# Mutations in a minibinder against a Bursaphelenchus DUF4440 domain-containing protein

The target is a DUF4440 domain-containing protein from Bursaphelenchus.

Target sequence: MGFSTEEVEKLLQIVEKRQDHGFENKDLDEIASTYAENAVLIHKDNSVVRGNKAIADSFAAFFGVKFEVEKNAAYDINKGEYLMRKGRFRLPGKEWFNFMQLHEKQLNGEYLIIHDEFEFKQ

Starting binder: MKKEELFDKYMEMLFRIAREVYKSMKKQGKEQGLTEEEIEREWEEFTRYFFKGGFDLFDVLYP

Predicted starting complex, target first:
């Protein structure tokens, strides 16, 4: 049985809040824990970062930056096998950039990001 | 297992995931008020980057 929009939002908020907490506290291990071990991060201008630790490390340069974030559409995929979050982010007063995160249900029932992609132009 | 067979199984997994995503985008995107054009645009963008990431990861997993 598939998940309702409300159920998807509730499940995604668990991992998203853990990631937010990691950024707030500059905790790279906590940020990495929101990604699957073999996750990929795609910068849409043709760069790829592989692995949860490397992905978290790549975000260290943005510690202390106050992005505005809007979490938009969320999808249930194959009865909770995957959950997809789409959204956008920006520096205050600057243009919005899109992001998308695909989460996979783990053996212990939590959802971790397996594919993360975003736009960003200076 | 031969690299050829690993590649075939890996691609099958990526295509299966992509098909499930498409089904969800068509159904839930419409329910969320997206037009068919918006849904197809999201699908094109998803496939472009999902397969880019998948191909890049295959070379790491099966050197």
């Amino acid at each position: 049985m598939g998940f309702s929009t409300e159920e998807v939002e509730k499940l995604l908020q668990i991992v998203e809040k853990r990631q937010d907490h990691g950024f707030e506290n500059k905790d790279l291990d906590e940020i990495a824990s929101t990604y699957a071990e073999n996750a990929v991060l795609i910068h849409k201008d043709n760069s790829v970062v592989r692995g949860n630790k490397a992905i978290a490390d790549s975000f260290a340069a943005f510690f202390g930056v106050k992005f505005e974030v809007e979490k938009n559409a969320a999808y249930d995929i194959n009865k909770g096998e995957y959950l997809m979050r789409k959204g956008r982010f920006r520096l205050p007063g600057k243009e919005w950039f899109n992001f998308m995160q695909l989460h996979e249900k783990q053996l212990n029932g939590e959802y971790l990001i397996i594919h993360d992609e975003f736009e960003f132009k200076q | 297992m031969k690299k050829e067979e690993l590649f075939d199984k890996y691609m099958e997994m990526l295509f299966r995931i992509a098909r499930e995503v498409y089904k969800s985008m068509k159904k839930q995107g419409k329910e969320q008020g997206l037009t068919e054009e918006e849904i197809e645009r999201e699908w094109e963008e998803f496939t472009r980057y999902f397969f880019k990431g998948g191909f890049d990861l295959f070379d790491v997993l099966y050197p």

All structures and binding effects described here are computed, and none is measured.

## Contacts along both helices

The first design changes the binder's glutamate 20 to serine, glutamine 32 to methionine and tyrosine 49 to isoleucine. It ranks far worse than the start. Originally, Glu20 rests on target Asn78, Gln32 hydrogen-bonds to the target's Ala74 backbone, and Tyr49 lies against target Ile42, Lys44 and Glu117. The variant cannot be placed reliably, so its contacts are unknown.

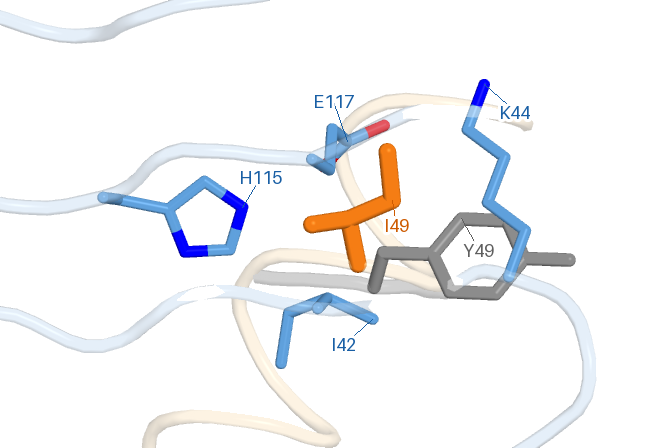
Tyrosine 49 to isoleucine, overlaid on the earlier pose, with the old side chain gray, the new one orange and target Ile42, Lys44, His115 and Glu117 blue. These views use one predicted model apiece and draw its polar contacts as dashes; some don't hold up in repeat predictions, and the text doesn't count them.

Changing isoleucine 17 to methionine and phenylalanine 50 to tyrosine is predicted to diminish binding sharply. Ile17 packs against target Tyr82 and Phe50 against target His115. Both replacements are longer and may fit poorly, but again no dependable pose emerges.

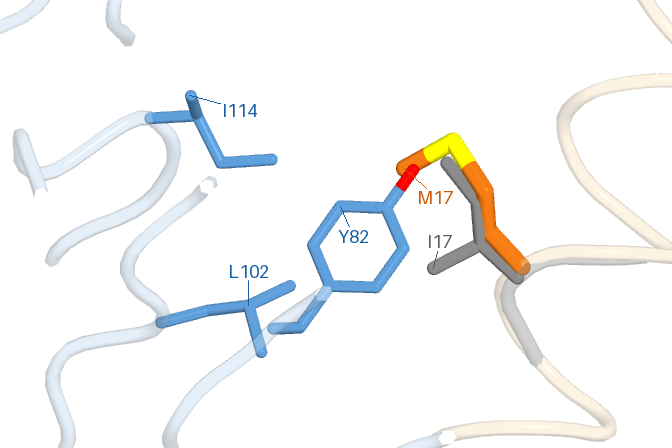
Isoleucine 17 to methionine, overlaid on the earlier pose, near target Tyr82, Leu102 and Ile114.

With glutamine 28 to asparagine alone, computed binding goes down. Gln28, in the first helix, touches target Tyr75 and Asp76 and hydrogen-bonds to the Asp76 backbone. Asparagine keeps only the Tyr75 contact, probably because its amide sits one carbon short. The starting binder remains the best design so far.

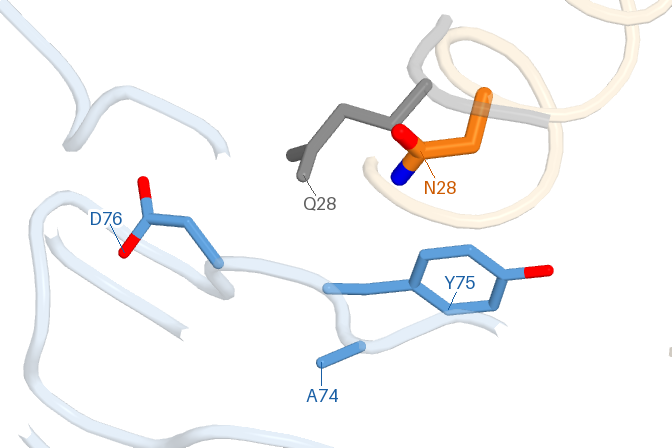
Glutamine 28 to asparagine, beside target Ala74, Tyr75 and Asp76.

The next design combines methionine 13 to arginine, glutamate 20 to leucine and leucine 61 to lysine. The modelled interface improves, and all three mutations are carried forward. Met13 has no stable partner, whereas arginine forms a salt bridge with target Glu104. Leu20 keeps the contact with target Asn78 while removing a negative charge near target Glu81, and Lys61 gives up a faint contact with target Asn38. Better charge matching is a plausible cause, though no mutation is isolated.

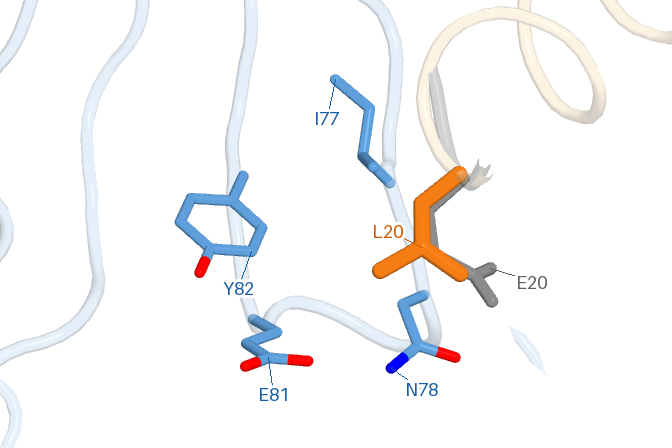
Glutamate 20 to leucine, near target Ile77, Asn78, Glu81 and Tyr82.

Tyrosine 10 to phenylalanine, phenylalanine 50 to methionine and phenylalanine 58 to glutamate together rank worse than this new best. Positions 10 and 58 lose marginal contacts with target Val40 and Arg50, respectively. Phe50, in the second helix, now spans target Leu102 and His115, but methionine touches only His115, suggesting that a flat ring fills the site better.

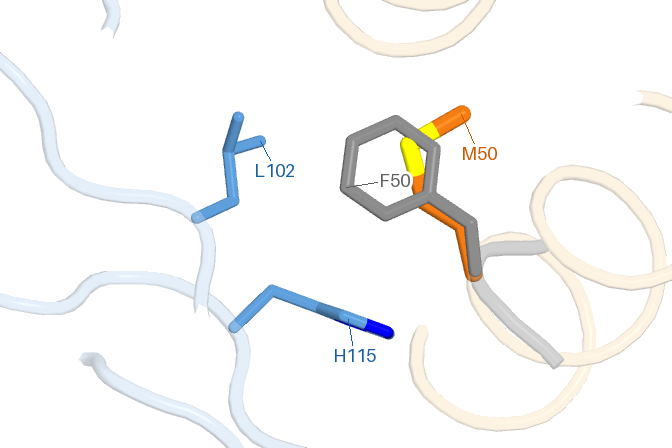
Phenylalanine 50 to methionine, beside target Leu102 and His115.

Computed binding goes down steeply with tyrosine 10 to leucine, arginine 16 to phenylalanine and leucine 34 to alanine. Uncharged Phe16 cannot replace the salt bridge from Arg16 to target Glu81. The other mutations remove light contacts with target Val40 and Tyr75, and binder Gln28 loses its hydrogen bond to the target's Asp76 backbone.

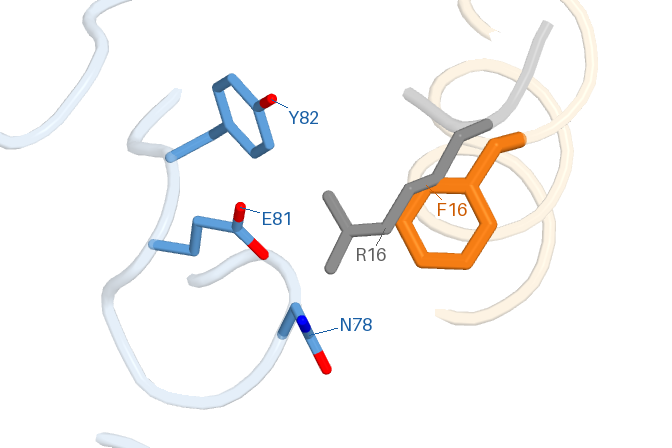
Arginine 16 to phenylalanine, near target Asn78, Glu81 and Tyr82.

Arginine 13 to methionine, arginine 16 to lysine and leucine 20 to glutamate are predicted to be harmful as a set. The salt bridges to target Glu104 and Glu81 both disappear, while Glu20 still meets target Asn78. Lysine retains the charge at position 16 but finds no lasting partner, so arginine's reach may matter.

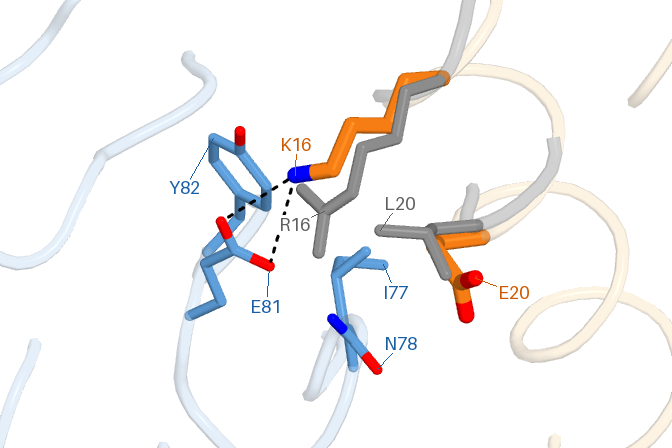
Leucine 20 to glutamate and arginine 16 to lysine, near target Ile77, Asn78, Glu81 and Tyr82.

A design with leucine 20 to glutamate, glutamine 32 to leucine and phenylalanine 50 to aspartate ranks much worse. Its placement is too uncertain to read contacts from. Leucine cannot make the hydrogen bond that Gln32 currently forms with the target's Ala73 backbone, and aspartate would put a charge where a ring covers target Leu102 and His115.

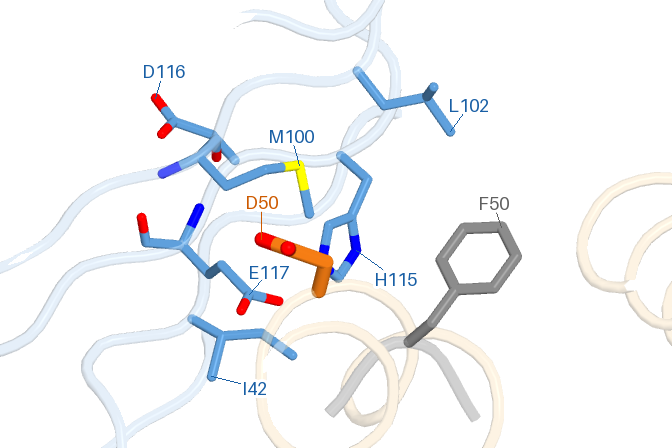
Phenylalanine 50 to aspartate, overlaid on the earlier pose, among target Ile42, Met100, Leu102, His115, Asp116 and Glu117.

The modelled interface deteriorates markedly with isoleucine 17 to valine, glutamate 42 to leucine and leucine 57 to tyrosine. Val17 still touches target Tyr82, but Leu42 loses the salt bridge to target Lys86. Position 57 keeps its packing on target Arg50 but loses its backbone hydrogen bond to that residue. Binder Ser24, Met25 and Gln28 also shed contacts, suggesting that the first helix loosens.

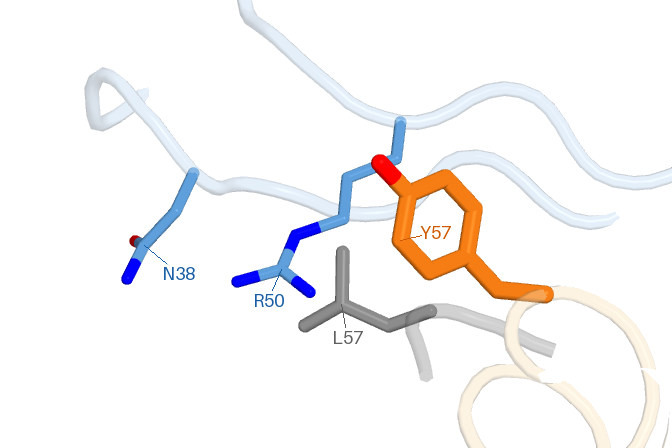
Leucine 57 to tyrosine, beside target Asn38 and Arg50.

## Packing near target Met84, Val48 and Arg50

Valine 21 to alanine is predicted to be harmless, with no clear gain, and is not kept. Valine in this first-helix position packs against target Ile77 and Met84, whereas alanine only grazes Ile77. That packing appears dispensable, or is offset by binder Gln32 regaining its hydrogen bond to the target's Ala74 backbone.

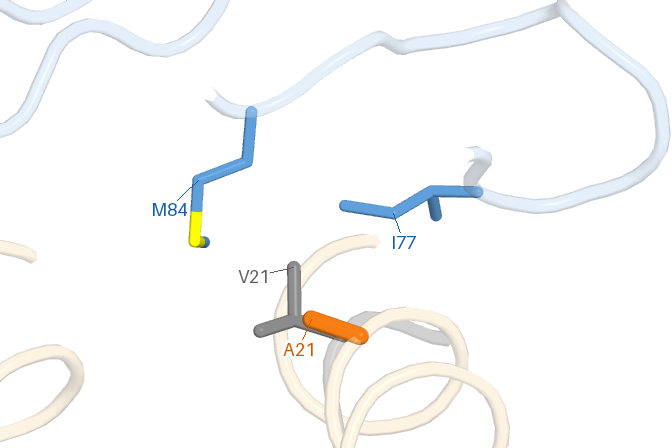
Valine 21 to alanine, beside target Ile77 and Met84.

Valine 60 to alanine is predicted to boost binding and joins the best design so far. Val60, near the binder's C-terminus, has no persistent contact at this stage, but alanine packs against target Arg50. Binder Asp56 also gains a salt bridge to Arg50, while Leu57 reaches target Asn38 and Tyr49 reaches target Glu117. The smaller, helix-friendly residue probably lets the second helix settle closer.

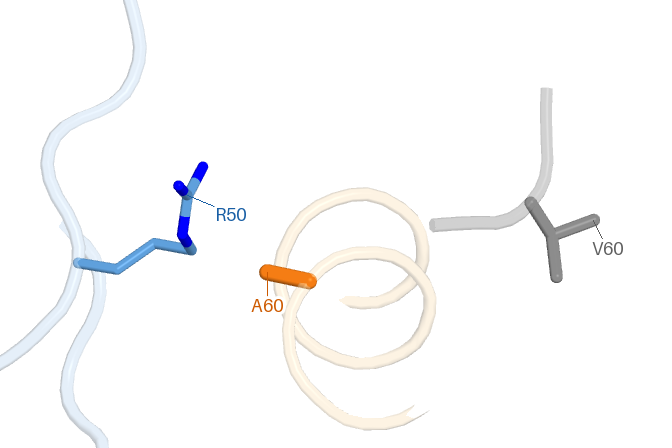
Valine 60 to alanine beside target Arg50, with the old binder overlaid on the new pose.

Glycine 53 to tryptophan sends computed binding far down. Gly53, in the second helix, only brushes target Val40 and Ile42. Tryptophan packs against target Ile42 and Val48, but binder Tyr49 loses target Ile42 and Glu117, and binder Asp56 loses Val48. The large ring seems to wedge the surfaces apart, costing more than its own contacts add.

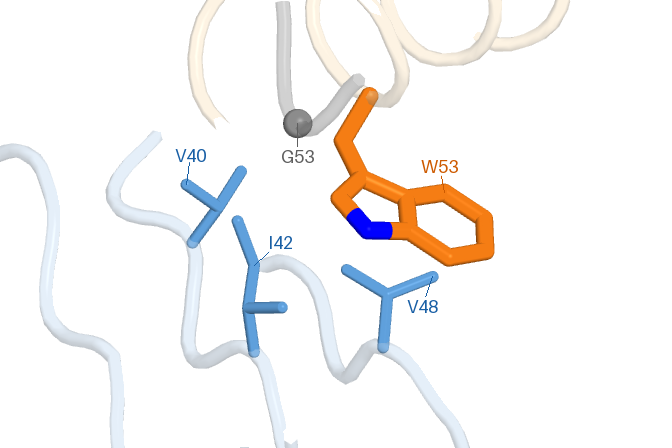
Glycine 53 to tryptophan, facing target Val40, Ile42 and Val48.

Aspartate 56 to serine leaves the ranking about the same and is not adopted. Asp56 touches target Val48 and forms a salt bridge with target Arg50. Serine offers Arg50 a hydrogen bond instead, so a neutral polar partner appears sufficient.

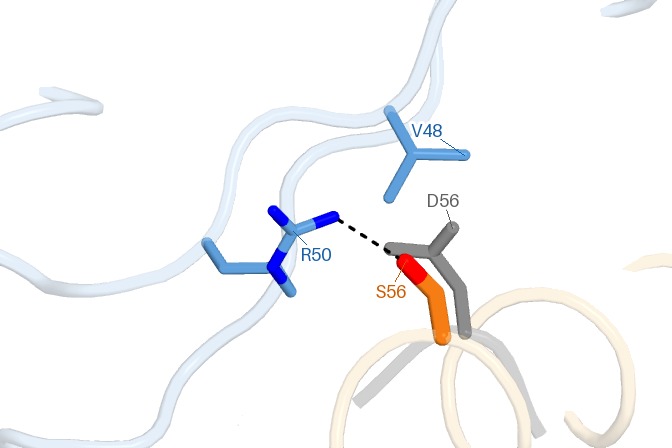
Aspartate 56 to serine, beside target Val48 and Arg50.

Combining arginine 13 to glutamine, valine 21 to isoleucine and aspartate 56 to asparagine is predicted to be very harmful. Gln13 loses the salt bridge to target Glu104, and Ile21 shifts from target Met84 to Ile77 and Leu102. Asn56 keeps target Val48 but, unlike serine, does not engage Arg50. Losing polar links on both helices may explain the drop.

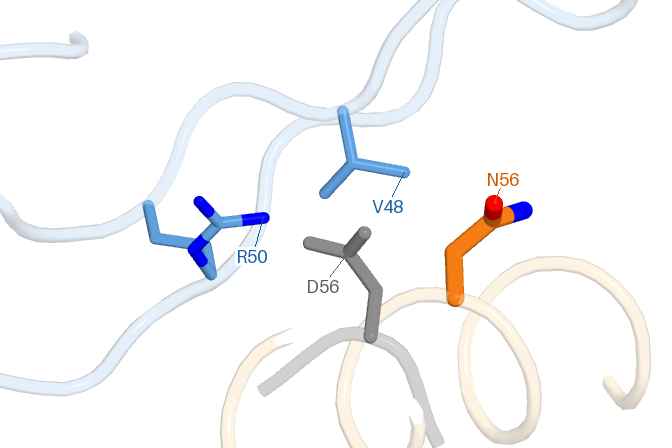
Aspartate 56 to asparagine, beside target Val48 and Arg50.

## The connecting loop and the second helix

Leucine 34 to glutamate with phenylalanine 50 to histidine ranks far worse than the best design so far. Leu34, in the loop between the helices, lightly touches target Tyr75, and glutamate finds no partner. His50, smaller and more polar than phenylalanine, scarcely reaches target His115. Binder Gln28 again loses its hydrogen bond to the target's Asp76 backbone.

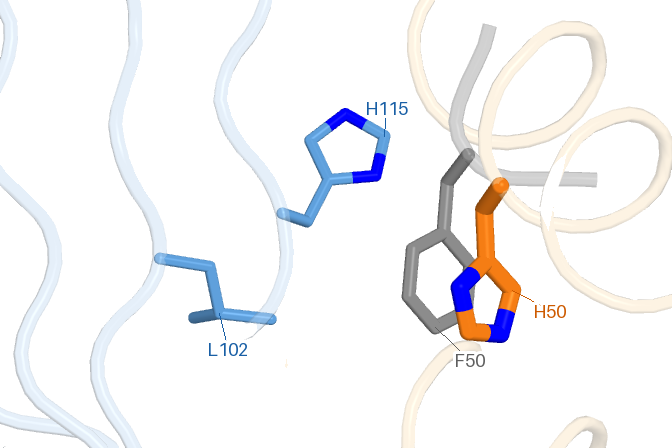
Phenylalanine 50 to histidine, beside target Leu102 and His115.

Leucine 34 to phenylalanine with glutamate 42 to aspartate is predicted to be helpful, and both are retained. Where leucine skims target Tyr75, the broader ring packs against target Asn72, Ala73 and Lys86. The shorter Asp42 gives up a hydrogen bond to Tyr75 but keeps the Lys86 salt bridge and packs against that lysine. The pair seems to anchor the loop, although their separate contributions are unknown.

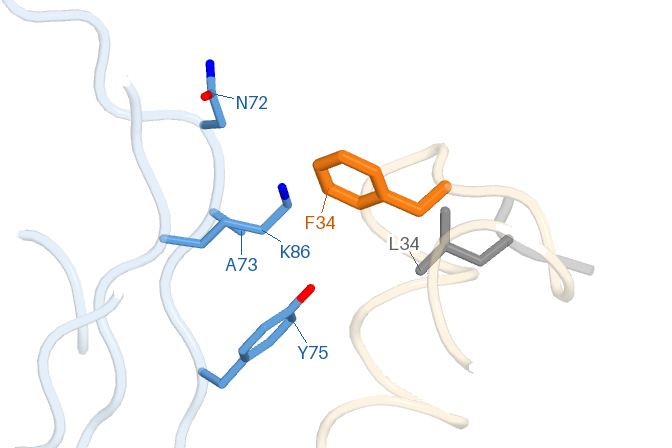
Leucine 34 to phenylalanine, among target Asn72, Ala73, Tyr75 and Lys86.

With arginine 13 to leucine, phenylalanine 46 to tyrosine and tyrosine 49 to valine, the modelled interface deteriorates severely. Leu13 cannot pair with target Glu104. Phe46 covers target Met84, Met100, Leu102 and His115, while tyrosine trades the last two for target Glu117. The short Val49 loses contact with target Lys44 and the hydrogen bond to target Asp45. Any of these losses could contribute.

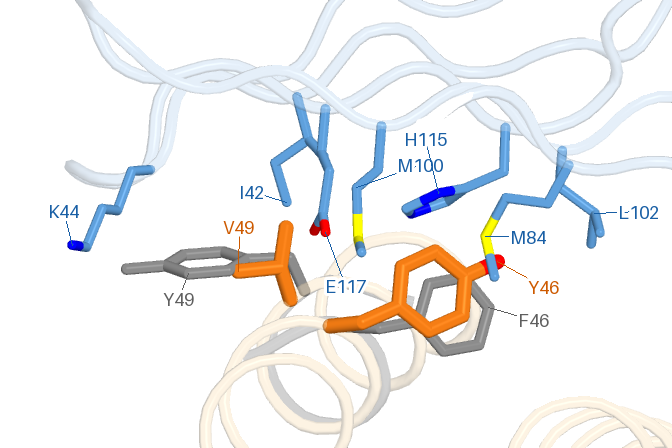
Phenylalanine 46 to tyrosine and tyrosine 49 to valine, among target Ile42, Lys44, Met84, Met100, Leu102, His115 and Glu117.

Computed binding holds roughly level with serine 24 to glycine, phenylalanine 46 to histidine and leucine 57 to glutamine, which are not kept. Gly24 loses serine's hydrogen bond to the target's Asp76 backbone, and the bridge from binder Arg13 to target Glu104 lapses. His46 stays on target Met84 and Met100 and hydrogen-bonds to target Glu117. Gln57 leaves target Arg50 but bonds to the target's Asn38 backbone. The new polar contacts may balance the losses.

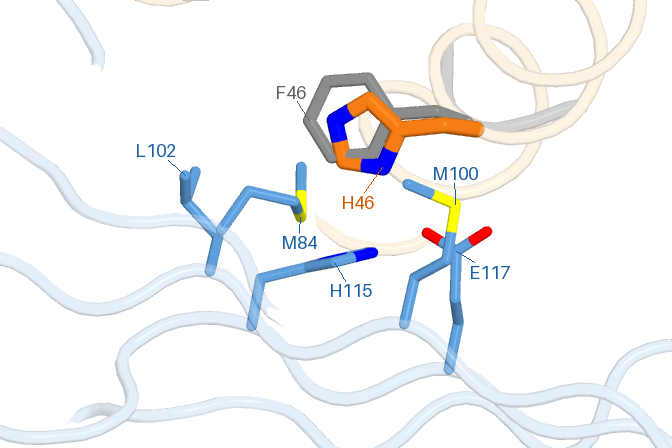
Phenylalanine 46 to histidine, among target Met84, Met100, Leu102, His115 and Glu117.

Aspartate 42 to tyrosine, glycine 53 to phenylalanine and aspartate 56 to valine are predicted to diminish binding greatly. The salt bridges to target Lys86 and Arg50 vanish, and binder Phe34 loses target Asn72 and Lys86. Phe53 packs against target Ile42 and Val48 as tryptophan does, and may likewise crowd the interface.

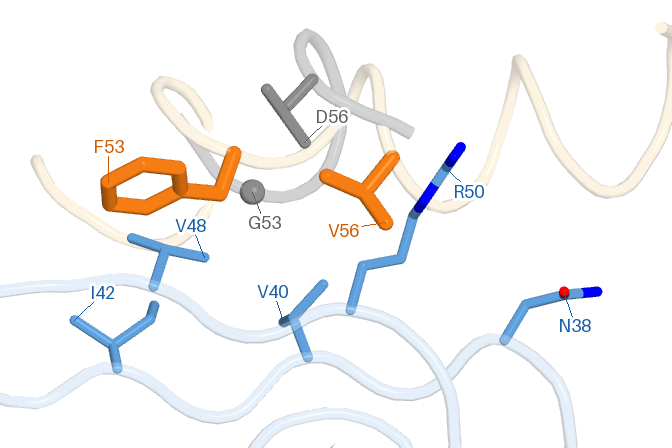
Aspartate 56 to valine and glycine 53 to phenylalanine near target Asn38, Val40, Ile42, Val48 and Arg50, with the old binder overlaid on the new pose.

## The interface as a whole

The best design overall carries Arg13, Leu20, Phe34, Asp42, Ala60 and Lys61. It ranks far better than the start, and its interface is predicted with confidence.

Final binder: MKKEELFDKYMERLFRIARLVYKSMKKQGKEQGFTEEEIERDWEEFTRYFFKGGFDLFDAKYP

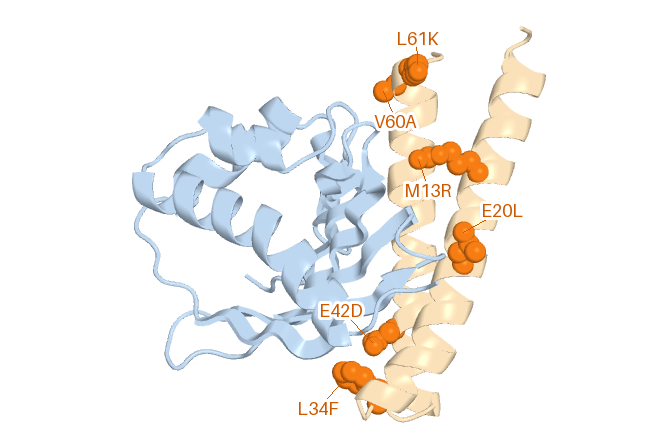
The final complex, with the target pale blue, the binder pale orange and side chains that differ from the start as orange spheres.

On the binder's first helix, the predictions favor arginines at 13 and 16, facing target Glu104 and Glu81, along with leucine at 20 and a glutamine at 28 long enough to reach the target's Asp76 backbone. Around target Lys86, they favor phenylalanine at 34 together with an acidic residue at 42.

On the second helix, they favor rings at 46, 49 and 50 over the target surface around Ile42, Met84, Met100 and His115, with histidine tolerated at 46 in one combination. Every design replacing Phe50 or Tyr49 ranks worse, though always with other mutations present. Near target Arg50, the preference is for aspartate or serine at 56 and alanine at 60.

The clearest changes to avoid are shortening Gln28 and adding bulk at Gly53, each unfavorable on its own. Removing the charged partners of target Glu81, Glu104 or Lys86 also looks risky, on evidence from combined mutations.